The binder, a nanobody, covers a face of a bacterial abasic site processing protein where several strands meet short helices and a loop near the C-terminus. Aromatic and aliphatic side chains lie there among charged ones.

Target sequence: MCGRYSFAPDLKIVNEHYDISVNDDDLTPNYNCAPSQLLPVITNDKSISFNFFRWGLIPFWAKDISIGNKLINARSETILEKPSFRNAFRQRRCLVPADAFYEWKQEVKEKIPYRIFLKNQNIFSMAGIWEKCKLPNGETIFSFAIITTQPNTLMTKIHNRMPVILDKKGEDLWINNTDEKELTNLLKPFPAEQMTAYRISNLVNSPRNNSPKIIEPIADNSLFN

Starting nanobody: QVQLQESGGGLVQAGGSLRLSCAASGRDSEIVFMAWFRQTPGKEREFVAAILWESLRKLYADSVKGRLTISRGNAKNTVSLQMNVLKPDDTAVYYCAAFGAGDLFSLLYWGQGTQVTVSS

Structure prediction before any mutation:
Amino acid sequence: MCGRYSFAPDLKIVNEHYDISVNDDDLTPNYNCAPSQLLPVITNDKSISFNFFRWGLIPFWAKDISIGNKLINARSETILEKPSFRNAFRQRRCLVPADAFYEWKQEVKEKIPYRIFLKNQNIFSMAGIWEKCKLPNGETIFSFAIITTQPNTLMTKIHNRMPVILDKKGEDLWINNTDEKELTNLLKPFPAEQMTAYRISNLVNSPRNNSPKIIEPIADNSLFN
Amino acid sequence: QVQLQESGGGLVQAGGSLRLSCAASGRDSEIVFMAWFRQTPGKEREFVAAILWESLRKLYADSVKGRLTISRGNAKNTVSLQMNVLKPDDTAVYYCAAFGAGDLFSLLYWGQGTQVTVSS
């Protein structure tokens, strides 16, 4: 389950990657993106700027937002079978910008957090789906889920799932293509040799922490070999 | 194996500047980022700055922001730390570190360290 990521890039890099114009007031650095937060996404509609949607997909029939806490991820293997996800997959896709994601490796006594990112690029998009829900109180909520897939050879050392990460061609196809087979073919694990990970401190564990200290490498690596 | 060699340390008066350099040799192509740490006697090593090798994204500890600048050097596989407006509290052994890709549990390499002393 992908439950945490970071998006705190240089805005020049963001604007170049997505070919958009975003200024400092539009994006606040977030070193600890977590479920229930309003987070930037790029939708498959005509919007050419970031939209801020709640992480945790809220189906259109929902009475309140609490079901979103259970729908933060959609598994690629069953996305077309699940009523909560299949129409969104077909009609309401989004890019979820990140500069890294976090996973915890279970050890005997503790869970060890790792920051996972791409070797050769600063930012990337995870594949997402989104939904619009009108609540009984009249409030309209926009929400998203991140699509997950089987781990690659790097991720098998840490966790049994990983987010679907799109390359530049895949970003365009995910937003602009309507061919279900081509969209499904994008839901593969990203190549392990283009990814890496390093250990970080437990500061990331509390979603209330939003500090650049979260992504600092720790010096407690007595793992000199 | 990666070997790291720091240079540029020394004695400087408060308010002065130094430029540290670190060269990586023995090169495994797996260096992902390089970093500077520093250590004062009786304390643990503390993070100072890092630079991601390919994207050139930089990260600084709050205590050094605006005074220290990390950059890739002109020579291949080098990193430098420009240190300005130095304070006595900056006195420490400065260590270069390289973090490599591969095994999750570390390809973390350390240099021997270079002493920086800031006199009042």
């Amino acid at each position: 389950m992908c439950g945490r990521y970071s998006f705190a890039p240089d805005l020049k890099i963001v604007n170049e990657h997505y070919d958009i114009s975003v200024n400092d007031d539009d994006l606040t650095p977030n070193y600890n993106c977590a479920p229930s937060q309003l987070l930037p996404v790029i939708t498959n509609d005509k919007s050419i700027s970031f939209n801020f949607f709640r992480w945790g997909l809220i189906p259109f029939w929902a009475k309140d937002i609490s079901i979103g806490n259970k729908l933060i991820n959609a598994r690629s293997e069953t996305i077309l079978e699940k009523p909560s996800f299949r129409n969104a997959f077909r009609q309401r896709r989004c890019l979820v910008p990140a500069d890294a994601f976090y996973e915890w490796k279970q050890e005997v006594k503790e869970k060890i957090p790792y920051r996972i990112f791409l070797k050769n690029q600063n930012i990337f998009s995870m594949a997402g789906i989104w939904e619009k829900c009108k609540l009984p109180n009249g409030e309209t909520i926009f929400s998203f889920a991140i699509i997950t897939t089987q781990p690659n050879t790097l991720m098998t050392k840490i966790h049994n799932r990983m987010p679907v990460i799109l390359d530049k061609k895949g970003e365009d196809l995910w937003i602009n293509n309507t061919d279900e087979k081509e969209l499904t073919n994008l839901l593969k694990p990203f190549p392990a040799e283009q990814m890496t990970a390093y250990r970080i401190s437990n500061l990331v564990n509390s979603p209330r922490n939003n500090s650049p200290k979260i992504i600092e490498p720790i010096a407690d690596n007595s793992l000199f070999n | 194996q990666v070997q790291l060699q720091e240079s540029g340390g020394g004695l400087v008066q408060a308010g002065g500047s130094l430029r540290l350099s670190c060269a990586a040799s023995g090169r495994d192509s797996e260096i992902v980022f390089m970093a500077w740490f520093r250590q004062t006697p009786g304390k643990e090593r503390e993070f100072v700055a890092a630079i991601l090798w390919e994207s050139l994204r930089k990260l600084y500890a709050d205590s050094v922001k605006g005074r220290l600048t990390i950059s890739r050097g002109n020579a291949k596989n080098t990193v430098s730390l420009q240190m300005n407006v130095l304070k006595p509290d900056d006195t420490a052994v400065y260590y270069c570190a390289a973090f490599g890709a591969g095994d999750l549990f570390s390809l973390l390499y350390w240099g021997q360290g270079t002493q920086v002393t800031v006199s009042s």

All structures and effects on binding here are computed rather than measured, and may be mistaken. Numbering is sequential along each chain, not by an antibody scheme.

At the start, the binder's Phe33, Phe37 and Phe47 surround target Pro217. In CDR2, Leu59 rests on target Ile215 and Glu216, while Arg57 forms a salt bridge with target Asp99 and a hydrogen bond to the Ala8 backbone, despite the like charge of target Arg115 nearby. CDR3 reaches target Tyr114, Lys157 and Ile158. This design is the first lead, and each mutant is built on the current lead and compared with it.

F33L+R57K+Y109T scores below the lead. The nanobody shifts, and Lys57 lies against target Phe117 without either of the arginine's polar links. Leu33 loses target Pro217 and only grazes Tyr198, while Thr109 gives up a faint contact with target Phe224. Positive charge alone may not replace arginine's forked, hydrogen-bonding tip.

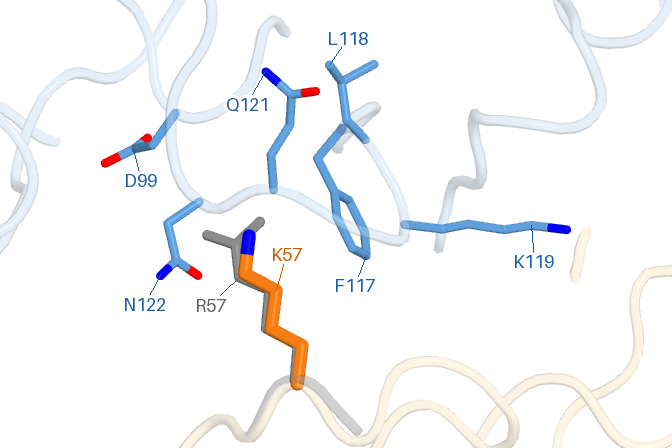
R57K near target Asp99 and Phe117, with the old binder laid onto the new pose, the old side chain gray, the new one orange and target residues blue. Here and below, any dashes link polar atoms that lie close in one sampled model; some don't hold up in repeat predictions, and the text doesn't count them.

R57K+F105I+L108D brings a large predicted loss. No reliable pose emerges, so new contacts cannot be read. The mutations remove Arg57's network and the Phe105 ring that lies against target Lys105, and add an acid where Leu108 brushes target Phe224.

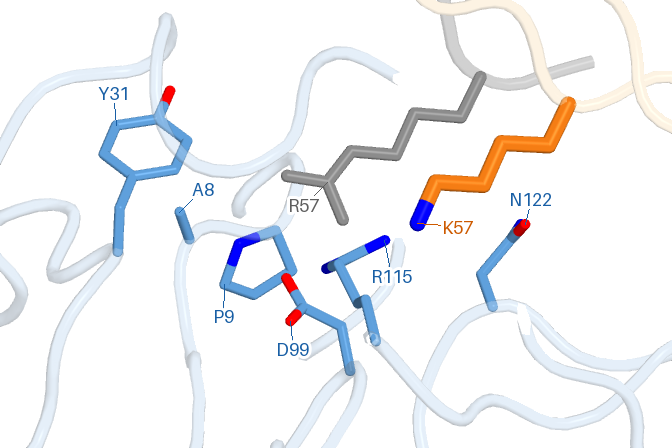
R57K with target Ala8, Asp99 and Arg115.

For R57D+L59F+F105L, predicted affinity is much lower, again without a dependable pose. In the lead's arrangement, Asp57 would face target Asp99, plausibly turning attraction into repulsion. The binder's packing at 59 and 105 is altered too, so the cause stays uncertain.

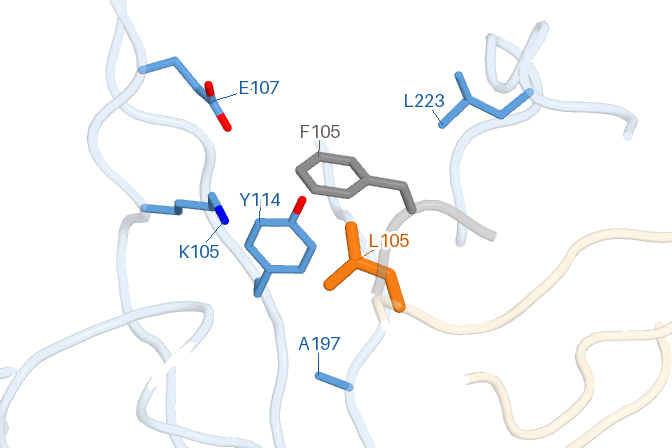
F105L laid onto the earlier pose, near target Lys105 and Tyr114.

L59H+G102P+L108F gives a predicted loss. His59 keeps target Ile215 but drops Glu216, and Pro102 loses a marginal contact with target Lys157. Phe108 gains target Pro217, and CDR3 finds other new contacts, but binder Leu52 and Trp110 release target Phe117 and Phe224. The added packing apparently fails to compensate.

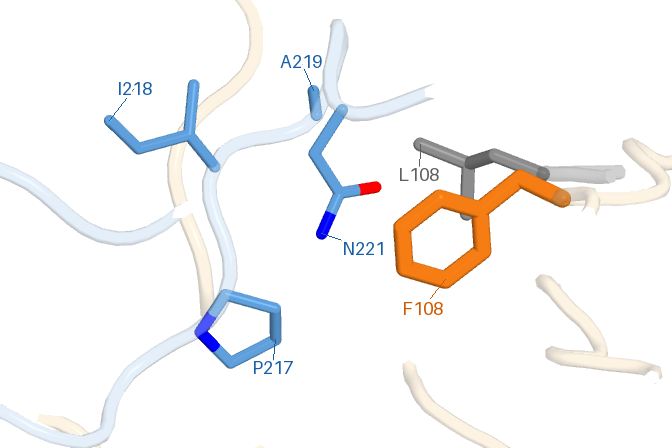
L108F beside target Pro217, Ile218 and Ala219.

L59Y+F105R+S106L also scores below the lead. Arg105 trades packing on target Lys105 for a salt bridge with Asp220, and Leu106 reaches target Tyr198. Tyr59, like histidine, holds target Ile215 without Glu216, which suggests that a ring fits here less well than leucine.

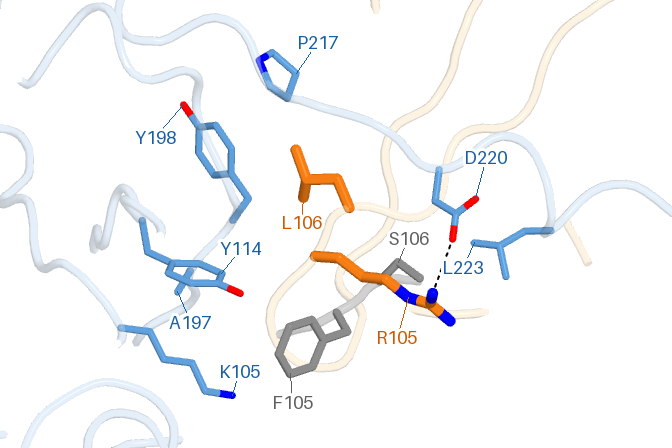
F105R and S106L near target Lys105, Tyr198 and Asp220.

V32I+F99Y+L108P yields a predicted gain and becomes the current lead. Binder Phe99 had no stable contact, whereas Tyr99 lies against target Pro217 and hydrogen-bonds to the Ile218 backbone, a bond its added hydroxyl could supply. The longer Ile32 keeps target Thr196 and reaches Lys119. Either may help, and together they seem to outweigh the contacts with target Phe224 lost at binder positions 108 and 110.

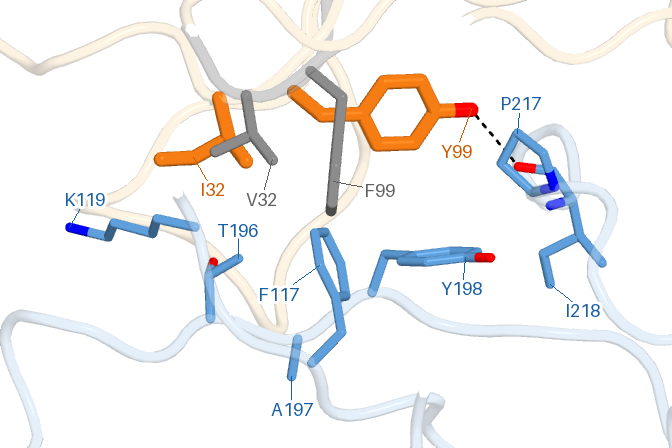
F99Y and V32I with target Lys119, Thr196, Pro217 and Ile218.

With F33L+L52E+S55R, predicted affinity is much higher, and all three mutations are carried forward. Glu52 retains leucine's packing on target Phe117 and adds a salt bridge to Arg115. Ser55 only skimmed target Lys119, but Arg55 stretches over Phe117 and Lys119 and hydrogen-bonds to the backbones of target Asp99, Gln121 and Asn122. Glu52 may also offset the crowding of positive charge around target Arg115. Leu33 this time keeps both target Tyr198 and Pro217, and binder Ala50 takes Phe37's place against that proline.

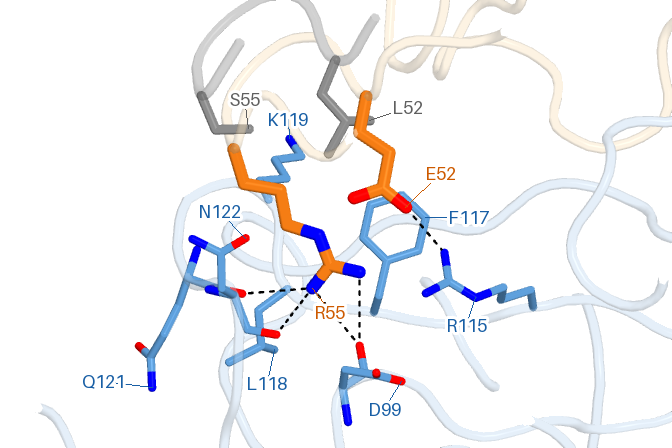
S55R and L52E with target Asp99, Arg115, Phe117, Gln121 and Asn122.

R57Q+Y99A+A101H scores far below the new lead. Neutral Gln57 loses the links to target Asp99 and Ala8, and Ala99 no longer reaches target Pro217 or Ile218. His101 gains a hydrogen bond to target Lys119, evidently too little to repay two missing anchors.

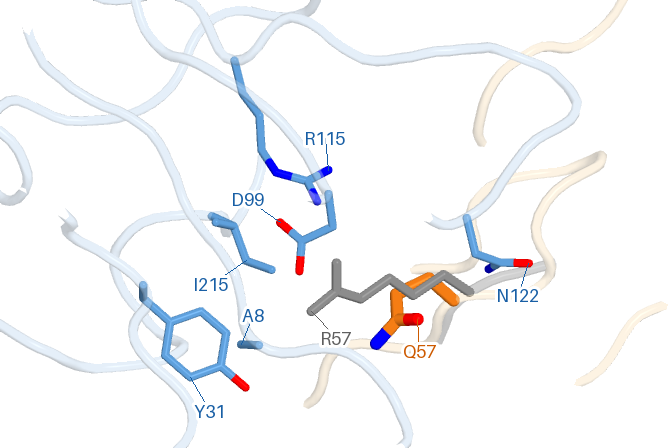
R57Q near target Ala8, Asp99 and Asn122.

E30D+Y99W+L107K leaves predicted affinity about level, and the lead stays. The shorter Asp30 loses glutamate's salt bridge to target Lys119. Trp99 covers target Pro217 without the Ile218 hydrogen bond, and Lys107 lies against target Asp220 as leucine did. Both lost polar links look dispensable, unless the other changes mask their cost.

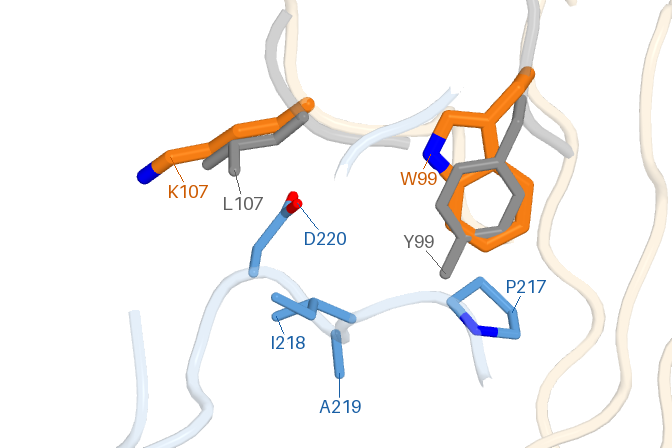
Y99W and L107K beside target Pro217, Ile218 and Asp220.

R57Y+Y99W+F105Q produces a predicted loss. Tyr57 exchanges the arginine's polar links for packing on target Ile215. In the current lead, Phe105 sits on target Tyr114, Lys157 and Ile158; polar Gln105 leaves this patch, and binder Leu104 partly fills in. Since Trp99 was just tolerated, positions 57 and 105 are the likelier causes.

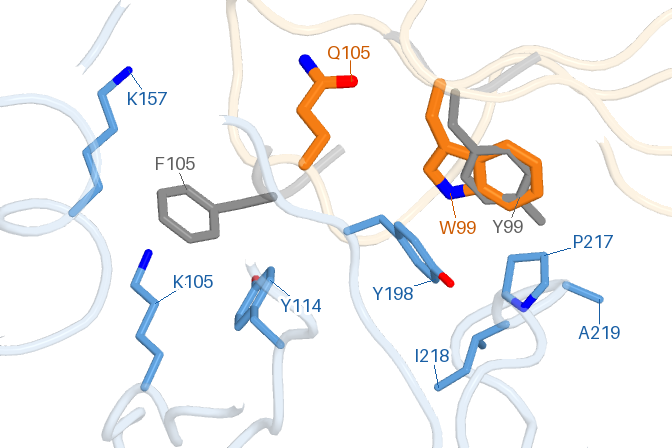
F105Q and Y99W with target Tyr114, Lys157 and Pro217.

E54N+G102P+L107K scores above the current lead and replaces it. Glu54 was only loosely near target Lys119 and Asn120, while the shorter, neutral Asn54 hydrogen-bonds to Asn120. Lys107 leaves target Asp220 and just brushes Asn221 and Phe224. Pro102 makes no lasting contact but may stiffen CDR3, where Leu104 now meets target Thr196. No mutation can be credited alone.

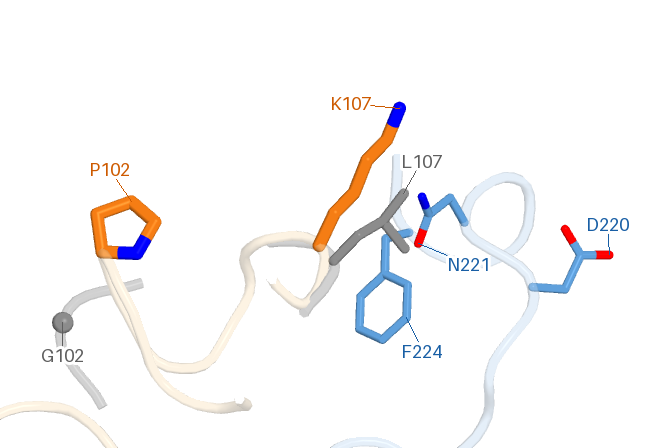
L107K and G102P, with target Asp220, Asn221 and Phe224.

Predicted affinity for R57P+Y99L+F105L is far lower. Pro57 makes no stable contact, and neighbouring Arg55 loses its hold on target Lys119 and Gln121. Leu99 packs against target Tyr198 and Pro217 but drops the Ile218 bond, and Leu105 keeps target Tyr114 and Lys157 without Ile158. With much of this packing intact, the disrupted CDR2 seems the main cost.

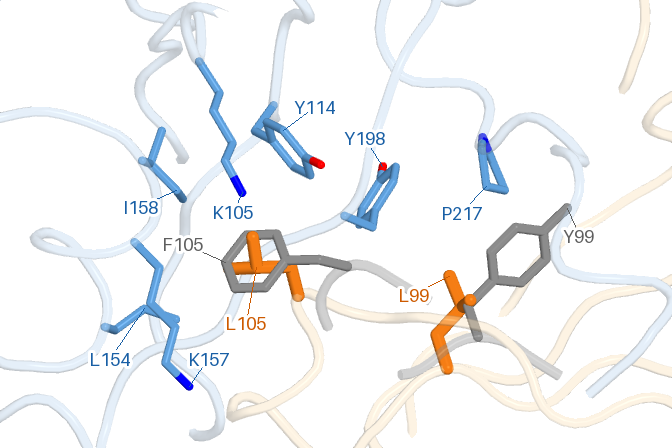
F105L and Y99L with target Tyr114, Lys157, Tyr198 and Pro217.

L33V+E52R+L59E leads to a large predicted loss, and the model finds no convincing pose. Judging from the lead, Arg52 would confront target Arg115, and Glu59 would put an acid beside target Glu216. Val33 may also be too short to span target Tyr198 and Pro217.

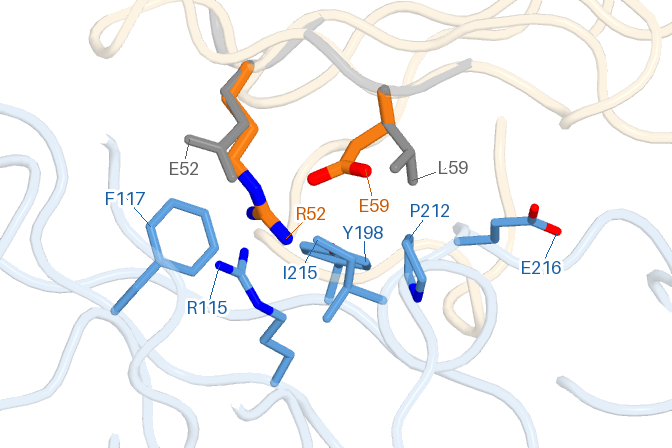
E52R and L59E laid onto the earlier pose, near target Arg115, Ile215 and Glu216.

R57F+Y99I+P108N scores well below the lead, by a large margin. Phe57, like tyrosine, settles on target Ile215 and abandons Asp99 and Ala8, while binder Asn54 and Arg55 each lose a hydrogen bond. Ile99 packs on target Tyr198 and Pro217 without the Ile218 bond, and Asn108 only grazes target Leu223. Hydrophobic contact again appears a poor substitute for the CDR2 polar network.

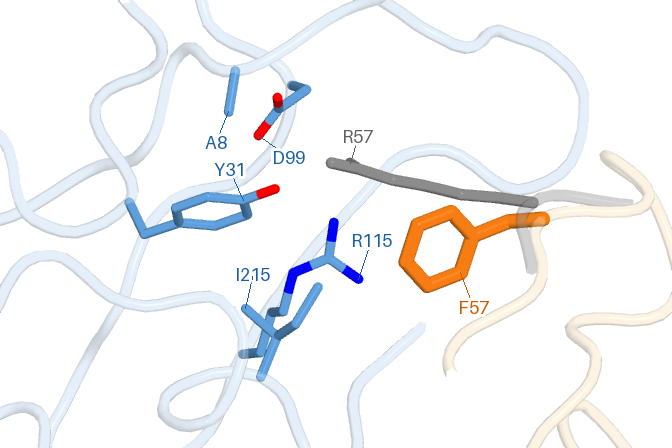
R57F with target Ala8, Asp99, Arg115 and Ile215.

The best design carries V32I+F33L+L52E+E54N+S55R+F99Y+G102P+L107K+L108P. It scores far above the start, and its interface is modelled with confidence.

Final nanobody: QVQLQESGGGLVQAGGSLRLSCAASGRDSEIILMAWFRQTPGKEREFVAAIEWNRLRKLYADSVKGRLTISRGNAKNTVSLQMNVLKPDDTAVYYCAAYGAPDLFSKPYWGQGTQVTVSS

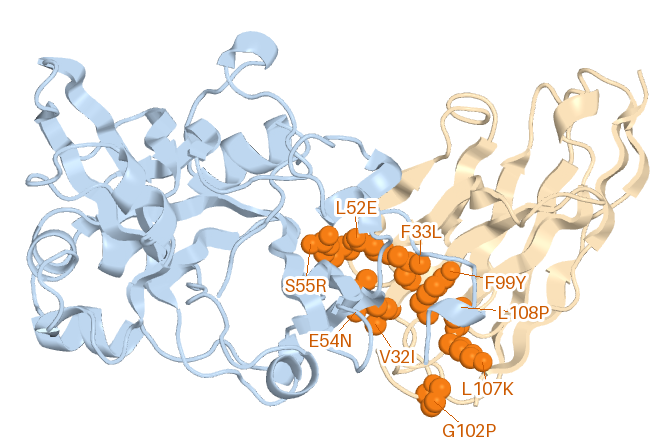
The whole final complex, with the target pale blue, the binder pale orange and side chains that differ from the start as orange spheres.

The predictions favor a polar CDR2 matched to the region around target Asp99 and Arg115: arginine at 57 for the salt bridge and Ala8 backbone, glutamate at 52 opposite Arg115, arginine at 55 to cover Phe117 and bond to exposed backbone, and asparagine at 54 for Asn120. They also favor hydrophobic cover around target Pro217 and Tyr198 from binder Leu33, Phe47, Ala50 and an aromatic residue at 99, with tyrosine adding a backbone bond. Binder Ile32 and Leu104 cover target Thr196, Leu59 suits target Ile215, and Phe105 suits the patch at target Tyr114 and Ile158.

The changes to avoid are replacing binder Arg57, even with lysine, putting a ring or an acid at 59, putting a positive charge at 52, and giving up the ring at 105. Each appears only in mutants with a predicted loss, though always alongside other mutations, so the individual costs remain inferred.